Nanobody variants against an archease domain from Methanocorpusculaceae

The most distinctive residue of this site was a lysine on a strand of the target, an exposed positive charge beside a largely greasy patch of helix and loop. The target was an archease domain-containing protein from the archaeal family Methanocorpusculaceae, and the binder was a nanobody. Everything said here about structure and binding was computed, not measured: likely, but unverified.

Target sequence: MVFEELEHTADIRMRISAPDLSSLFSESGFALAKILYGAYPLEPSTDSFPIHAEGKDREELIVNFLSELLFLTETEYLIPQKFTLSVGDSVSGTVEGVLFDREKHAGGTGVKGISYSGLSLTRTKTGYELIIIFDI

Starting nanobody: QVKLEESGGGLVQAGRSLRLSCAASEHTDSSNVMGWFRQAPGKERESVAVINSDGDRTSYADSVKGRFTISRDNAKKTLYLQMNSLKPEDTAVYYCAAKDGGPPYFSSWGQGTQVTVSS

The predicted pose of the binder on its target:
Amino acid sequence: MVFEELEHTADIRMRISAPDLSSLFSESGFALAKILYGAYPLEPSTDSFPIHAEGKDREELIVNFLSELLFLTETEYLIPQKFTLSVGDSVSGTVEGVLFDREKHAGGTGVKGISYSGLSLTRTKTGYELIIIFDI
Amino acid sequence: QVKLEESGGGLVQAGRSLRLSCAASEHTDSSNVMGWFRQAPGKERESVAVINSDGDRTSYADSVKGRFTISRDNAKKTLYLQMNSLKPEDTAVYYCAAKDGGPPYFSSWGQGTQVTVSS
């Protein structure tokens, strides 16, 4: 055999754990931000934006939330510092942060979208676990 | 980098409509966020409208909300800006832009197309 398919690692798969849904959503938002911006400094927030998403189930809800957050970072250049979220049938709240500054912040990896492939959000004894793929 | 080419600019009377197109190169990453920006003489470039890769999320500058519509056709690798109810204040060079490098900023830009709105 003169050829073989090599393993492809273009996308980023993450496991995220938290004691409740609001914390799970917040940690997922920080995971996305770390991909987008790499390691970035903690700073006092200078800007605050509303964020809202709907979904027919928790899986659709987290994907739509992260997609809204991704779009917000793309339009406002927001680097999230704090989430204040209420999660139920929908997710609503605010994301606070600072705006990207080339002299202060390094970029990271572009994210094309949030994948449903292999998506798992499960209740555990200690809270919730999310397995999710970020398309890069 | 994505190569971008705008078309559809020109001279138009206030109150009329104009549609801009932006053709992306064959090497375009289909997942790019794209947008329209404009620069009037003596002013800084400003964002007009942005659309995500799937086309299901859009954002507009307050000055164009309700009048302008951004859309995309990913099969044709083309971005559009429908500009209705044009005002003299919309006079500017309009640029197509795409995010095809590392975040968080638009890294690929077209050469621009002039839109002039006469009163």

Residues were numbered sequentially along each chain, not by an antibody scheme. In the starting model, the binder's Asp29 formed a salt bridge with the target's Lys112, and Ser31 lay against the same lysine. Val50, Asn52 and Ser59 of the second loop covered the target's Phe71, while Arg57 reached Glu68. In the third loop, Lys99 met Glu74, and Pro104 and Tyr105 sat among Tyr37, Tyr77 and Phe100. Each variant below carried one mutation and was compared with the current lead, the best design up to that point.

The first variant changed arginine 57 to serine. Arg57, in the second loop, lay against the target's Ser67, Glu68 and Phe71 and formed a salt bridge with Glu68. Adding this mutation was predicted to make binding much weaker, and the lead stayed as it was. The model gave no placement of Ser57 that could be trusted. Serine is short and uncharged, so it could not have replaced the salt bridge, which probably accounts for much of the loss.

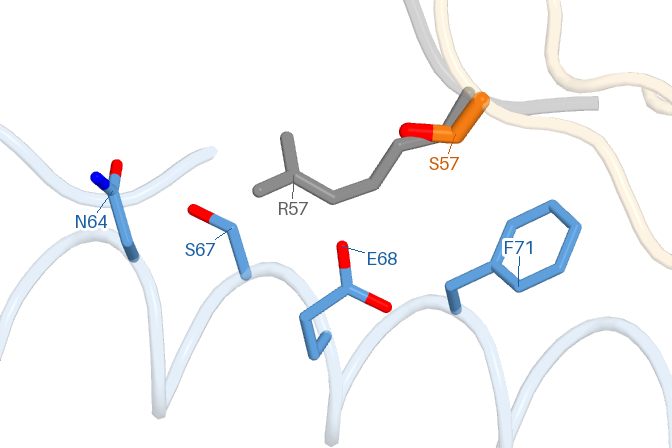
Arginine 57 to serine, with the old side chain in gray, the new one in orange and the target's Asn64, Ser67, Glu68 and Phe71 in blue. In every panel, a dashed line is a polar contact in that particular model; the text follows the consensus of the predictions, so the two can differ.

Next came proline 103 to alanine, in the third loop. Pro103 had no lasting contact with the target in the current lead. What followed for binding was a predicted impairment, and the mutation was dropped. The new residue was not placed with confidence, so the contacts offered no explanation. Alanine is smaller and more flexible than proline, and a looser loop may have been the cost.

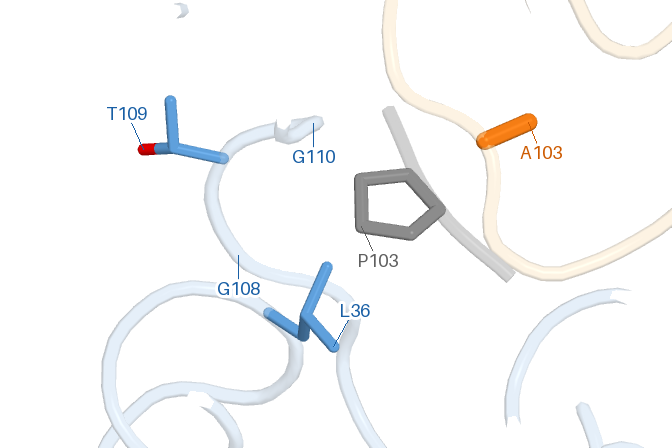
Proline 103 to alanine, near the target's Leu36, Gly108, Thr109 and Gly110.

Lysine 99 to isoleucine altered the start of the third loop. The Lys99 side chain hydrogen-bonded to the backbone of the target's Glu74 and also lay against that residue. By the model's reckoning, this variant was a stronger binder than the current lead, and it became the new lead. Ile99 kept the packing on Glu74 but not the hydrogen bond. Nearby, Pro103 now touched Tyr37, Phe100 and Gly107, while Pro104 lost Phe100. Isoleucine has no charge to strip of water, which may have repaid the lost bond.

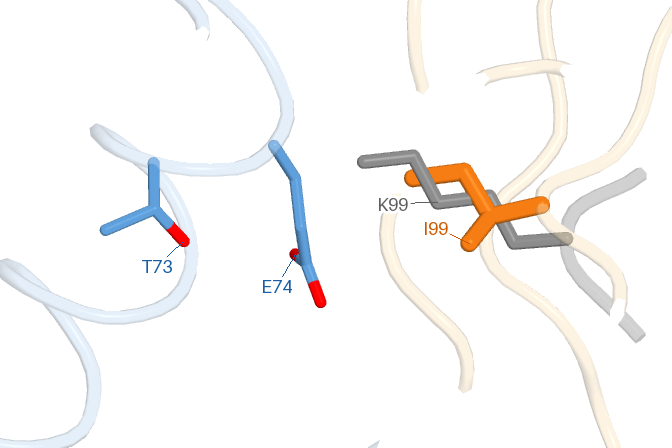
Lysine 99 to isoleucine, with the target's Thr73 and Glu74.

The next variant took asparagine 32 to tyrosine in the first loop. Asn32 had no lasting contact with the target. Adding tyrosine here was expected to make binding much weaker, so the lead was kept. Tyr32 found no lasting partner either, and contacts were lost in the third loop: Pro103 left Tyr37, and Pro104 left Leu36 and Thr73. A bulky ring with nothing to rest on probably brought cost without return.

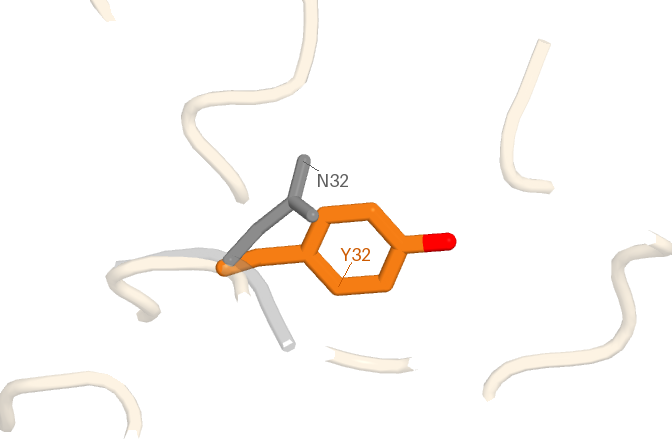
Asparagine 32 to tyrosine, with no target residue close enough to be drawn.

Isoleucine 99 to valine then tested the residue that had replaced the lysine. Ile99 lay against the target's Glu74. The predicted consequence for binding was impairment, and isoleucine stayed. Val99 made no lasting contact, although Tyr105 gained one with Tyr77. Valine is one carbon shorter, and that was probably enough to lose touch with Glu74.

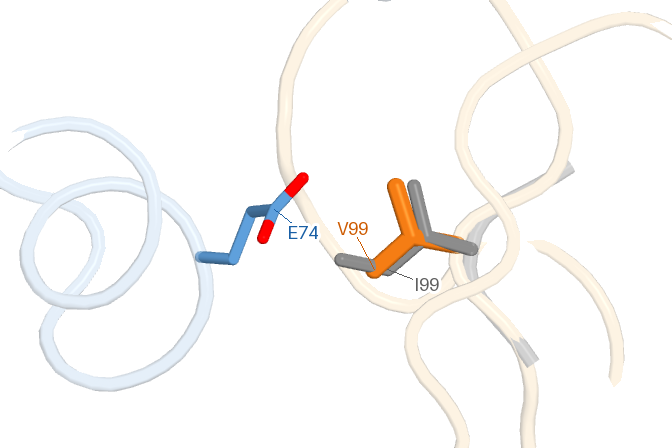
Isoleucine 99 to valine, with the target's Glu74.

Proline 103 was changed again, this time to valine. In the current lead, Pro103 touched the target's Tyr37, Phe100 and Gly107. By the model's reckoning, the variant was a weaker binder than the lead, and it was set aside. Val103 only grazed Gly110. Pro104 also lost Thr73, and Phe106 lost Tyr77. Valine is about as greasy as proline but lacks its rigid ring, so a change in the loop's shape is a plausible cause.

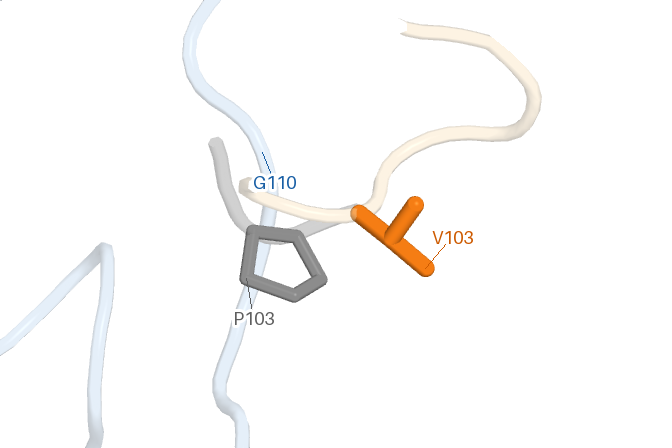
Proline 103 to valine, with the old binder laid onto the new pose and the target's Gly110 drawn.

Valine 33 to alanine was a small trim in the first loop, where Val33 lay against the target's Glu74. Adding it was predicted to make binding much tighter, and the variant became the new lead. Ala33 still touched Glu74. Around it, the Asn32 side chain gained a hydrogen bond to the backbone of Val111 and packing on Lys112, and Ser53 also came to rest on Lys112. The smaller side chain may have given the neighboring residues room to settle closer.

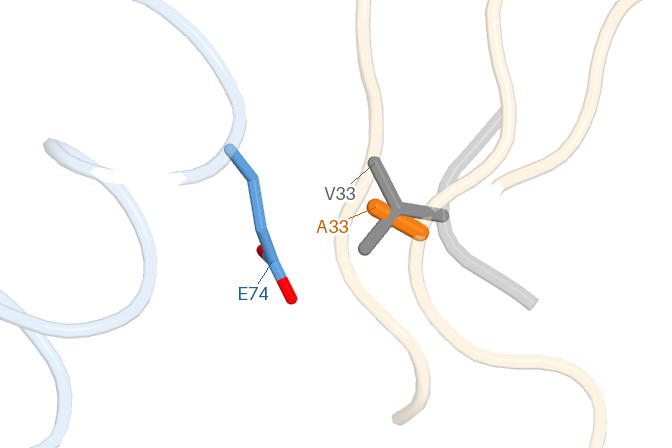
Valine 33 to alanine, with the target's Glu74.

Asparagine 32 to tyrosine was then repeated in this new setting. Asn32 now hydrogen-bonded to the backbone of the target's Val111 and lay against Lys112. What followed for binding was a predicted enhancement, and tyrosine was carried forward in the new lead. Tyr32 gave up the hydrogen bond but covered Gly110, Val111 and Lys112. Its broad aromatic face probably more than made up for the bond. The same mutation had failed in the model while residue 33 was valine, so its value depended on its surroundings.

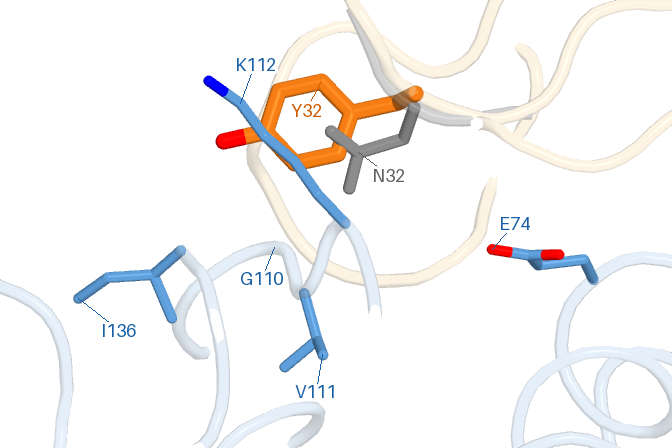
Asparagine 32 to tyrosine in the newer lead, with the target's Glu74, Gly110, Val111, Lys112 and Ile136.

Valine 50 to histidine fell in the second loop, where Val50 lay against the target's Phe71 and Thr75. By the model's reckoning, the variant was a much weaker binder than the current lead, and valine was kept. His50 touched the same two residues, so the contacts did not explain the drop. One possibility is that histidine, being more polar, paid more to be buried beside Phe71.

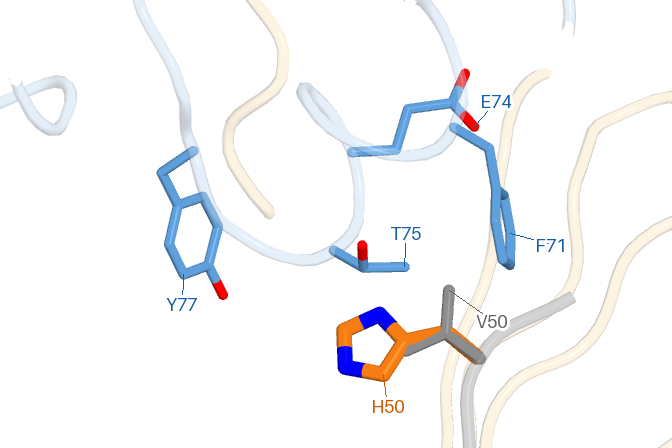
Valine 50 to histidine, with the target's Phe71, Glu74, Thr75 and Tyr77.

Tyrosine 32 to tryptophan exchanged one aromatic residue for a larger one. Tyr32 covered the target's Gly110, Val111 and Lys112. Adding tryptophan was expected to make binding weaker, so tyrosine stayed. Trp32 kept only Lys112, although the Ser53 side chain gained a hydrogen bond to that lysine's backbone. The larger ring system probably fitted less well against Gly110 and Val111.

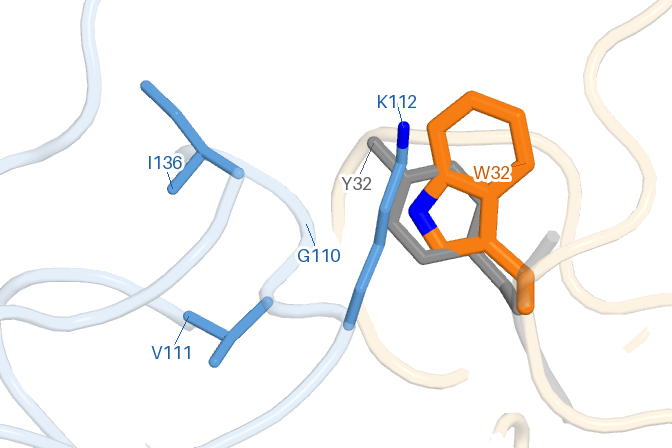
Tyrosine 32 to tryptophan, with the target's Gly110, Val111, Lys112 and Ile136.

Asparagine 52 to isoleucine put a greasy side chain in the second loop, where Asn52 lay against the target's Phe71. The predicted result for binding was severe impairment, and asparagine was retained. Ile52 was not placed with confidence. Grease against a phenylalanine might have looked favorable, and no contact was available to show why it was not. The loss of asparagine's polar group is one candidate.

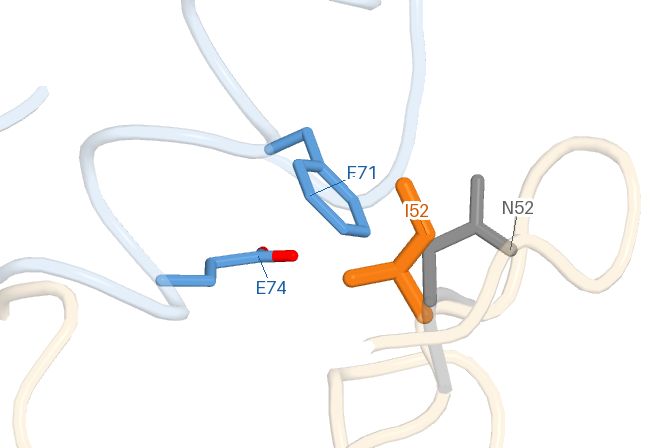
Asparagine 52 to isoleucine, with the target's Phe71 and Glu74.

Proline 104 to isoleucine was made in the third loop. Pro104 touched the target's Leu36, Tyr37, Thr73 and Glu74. By the model's reckoning, this variant was a weaker binder than the current lead, and proline remained. Ile104 kept the first three contacts and exchanged Glu74 for Tyr77, while Pro103 lost Tyr37. The greasy contact was largely preserved, so the loss of proline's stiffness may have mattered more.

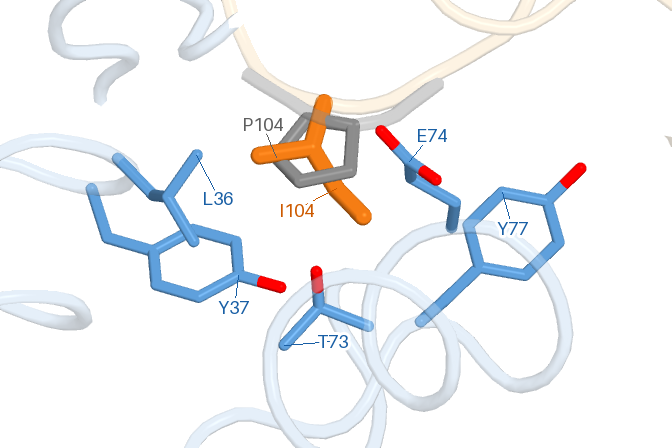
Proline 104 to isoleucine, with the target's Leu36, Tyr37, Thr73, Glu74 and Tyr77.

Proline 104 to glycine removed the side chain from the same position, and with it the surface that met Leu36, Tyr37, Thr73 and Glu74. Adding glycine was predicted to make binding weaker, and the lead was unchanged. Gly104 came only marginally near Thr73, Tyr77 and Phe100. Ser53 also lost Lys112, and Pro103 lost Gly107. With no side chain and a more flexible backbone, glycine probably could not hold this patch.

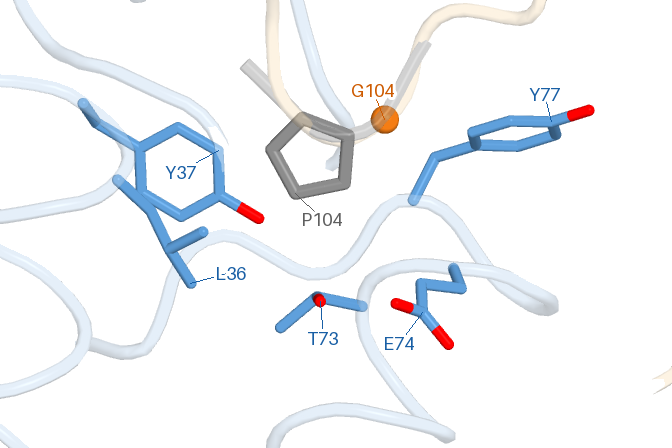
Proline 104 to glycine, with the target's Leu36, Tyr37, Thr73, Glu74 and Tyr77.

Phenylalanine 106 to methionine replaced a ring with a flexible chain near the end of the third loop. Phe106 lay against the target's Tyr77. What followed for binding was a large predicted impairment, and phenylalanine was kept. Met106 had no lasting contact, and Arg57 lost its packing on Glu68. Methionine is greasy but not aromatic, so it was probably a poorer partner for the tyrosine ring.

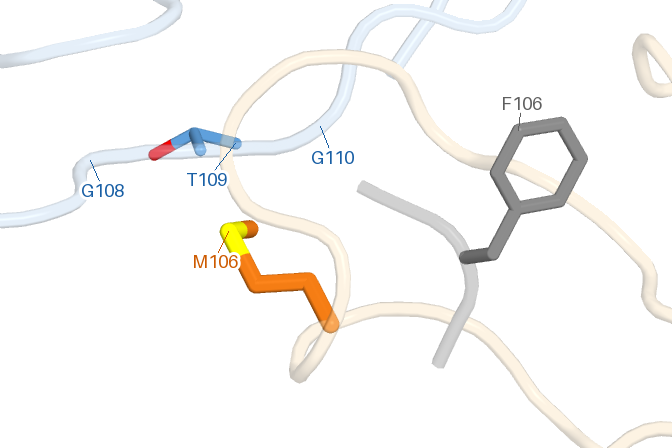
Phenylalanine 106 to methionine, with the old binder laid onto the new pose and the target's Gly108, Thr109 and Gly110 drawn.

Glycine 102 to glutamine gave a side chain to a residue that had met the target through its backbone, in a hydrogen bond with the backbone of Gly110. By the model's reckoning, the variant was a weaker binder than the current lead, and glycine stayed. The Gln102 side chain hydrogen-bonded to the backbone of His105 and lay against Ala106, but the bond to Gly110 was gone. Pro103 exchanged Tyr37, Phe100 and Gly107 for Leu36, Thr109 and Gly110. The added bulk probably pushed the loop out of its earlier position.

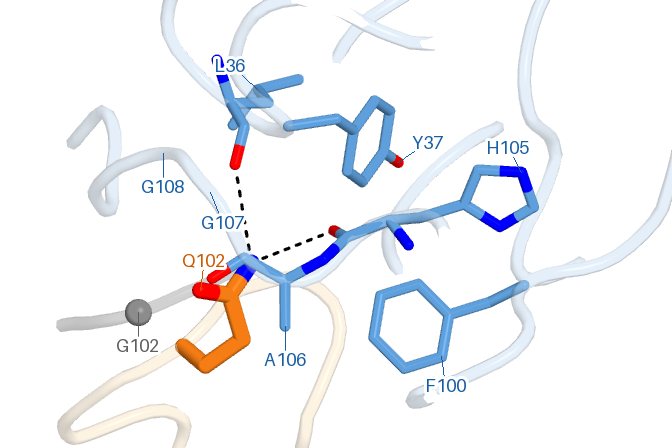
Glycine 102 to glutamine, with the target's Leu36, Tyr37, Phe100, His105, Ala106, Gly107 and Gly108.

Glycine 102 to tryptophan placed a much larger side chain at the same point, where the backbone bond to Gly110 was again at stake. Adding tryptophan was expected to make binding much weaker, and the mutation was not kept. Trp102 made many contacts: its side chain hydrogen-bonded to the backbone of Leu36 and lay against Leu36, Tyr37, Thr109 and Gly110. The backbone bond was lost, however, and Tyr32 came away from Val111 and Lys112, as did Ser53 from Lys112. Its size probably won local contacts at the expense of the first and second loops.

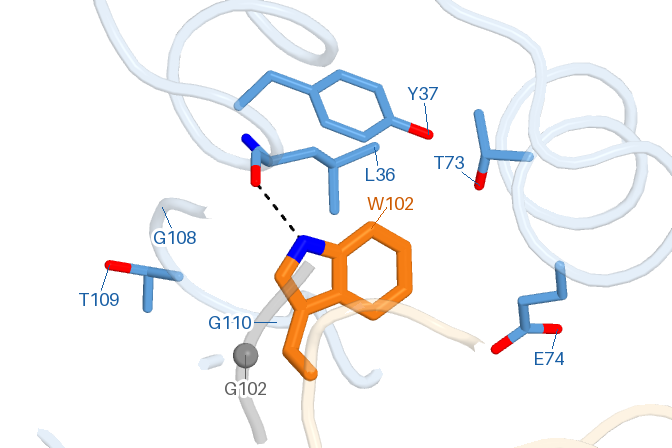
Glycine 102 to tryptophan, with the target's Leu36, Tyr37, Thr73, Glu74, Gly108, Thr109 and Gly110.

Proline 104 to histidine returned to the residue lying against Leu36, Tyr37, Thr73 and Glu74. The predicted effect on binding was roughly nil, so the variant did not replace the lead. His104 kept Leu36, Tyr37 and Glu74, added Gly110, and hydrogen-bonded to Thr73 through its side chain. The Gly101 backbone gained a bond to Thr109, and Pro103 gained Ala106. Against that, Ile99 lost Glu74, Pro103 lost Tyr37, and Arg57 lost its packing on Glu68. The polar gains probably offset the losses.

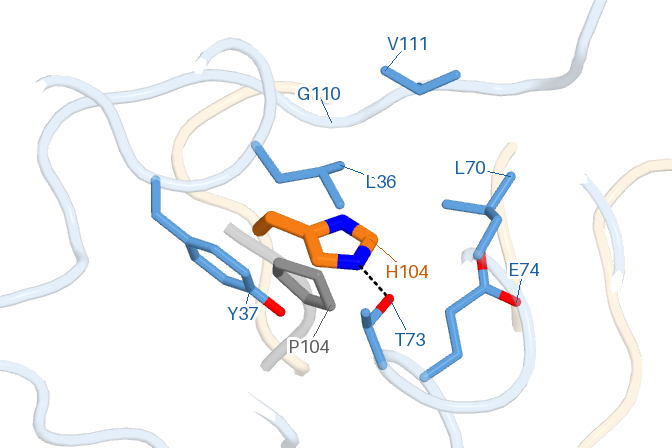
Proline 104 to histidine, with the target's Leu36, Tyr37, Leu70, Thr73, Glu74, Gly110 and Val111.

The overall best was therefore the variant carrying isoleucine 99, alanine 33 and tyrosine 32. It was predicted to bind far better than the starting design, and the model was confident of its interface.

Best design: QVKLEESGGGLVQAGRSLRLSCAASEHTDSSYAMGWFRQAPGKERESVAVINSDGDRTSYADSVKGRFTISRDNAKKTLYLQMNSLKPEDTAVYYCAAIDGGPPYFSSWGQGTQVTVSS

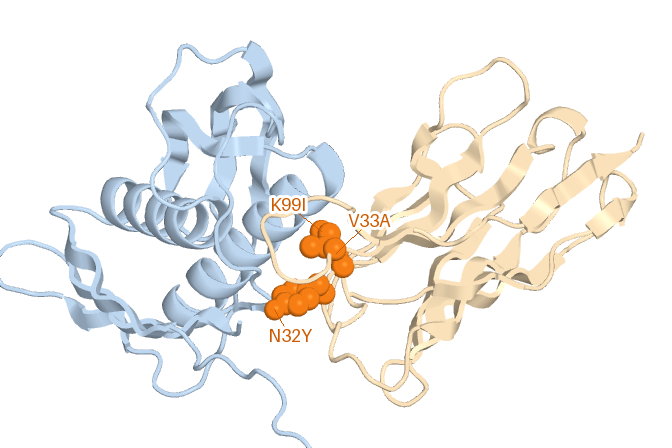
The whole final complex, with the target in pale blue, the binder in pale orange and the side chains that differ from the start as orange spheres.

The predictions favored a binder that met this target's charges at the edges and its greasy surface with well-fitted side chains. At the lysine end, Asp29 paired with Lys112 in both the starting and final models, though it was never varied. Position 32 favored tyrosine over both asparagine and tryptophan, but only once residue 33 was alanine. Position 33 itself favored the small residue over valine.

Across Phe71, the second loop did best with valine at 50 and asparagine at 52, and the one replacement tried at each was costly in the model. Arginine at 57 seemed important for its charge opposite Glu68, although only serine was tested. Against Glu74, position 99 favored isoleucine, as lysine and the shorter valine both ranked lower.

In the third loop, the predictions favored leaving glycine at 102, where a backbone bond met Gly110 and both larger side chains ranked worse. Proline was the best residue tried at 103. At 104 it outranked isoleucine and glycine, but histidine was about as good. Position 106 favored an aromatic ring against Tyr77. The things to avoid, as the predictions had it, were bulk at 102, a lost charge at 57, and the assumption that more contacts, or greasier ones, must bring a better predicted affinity.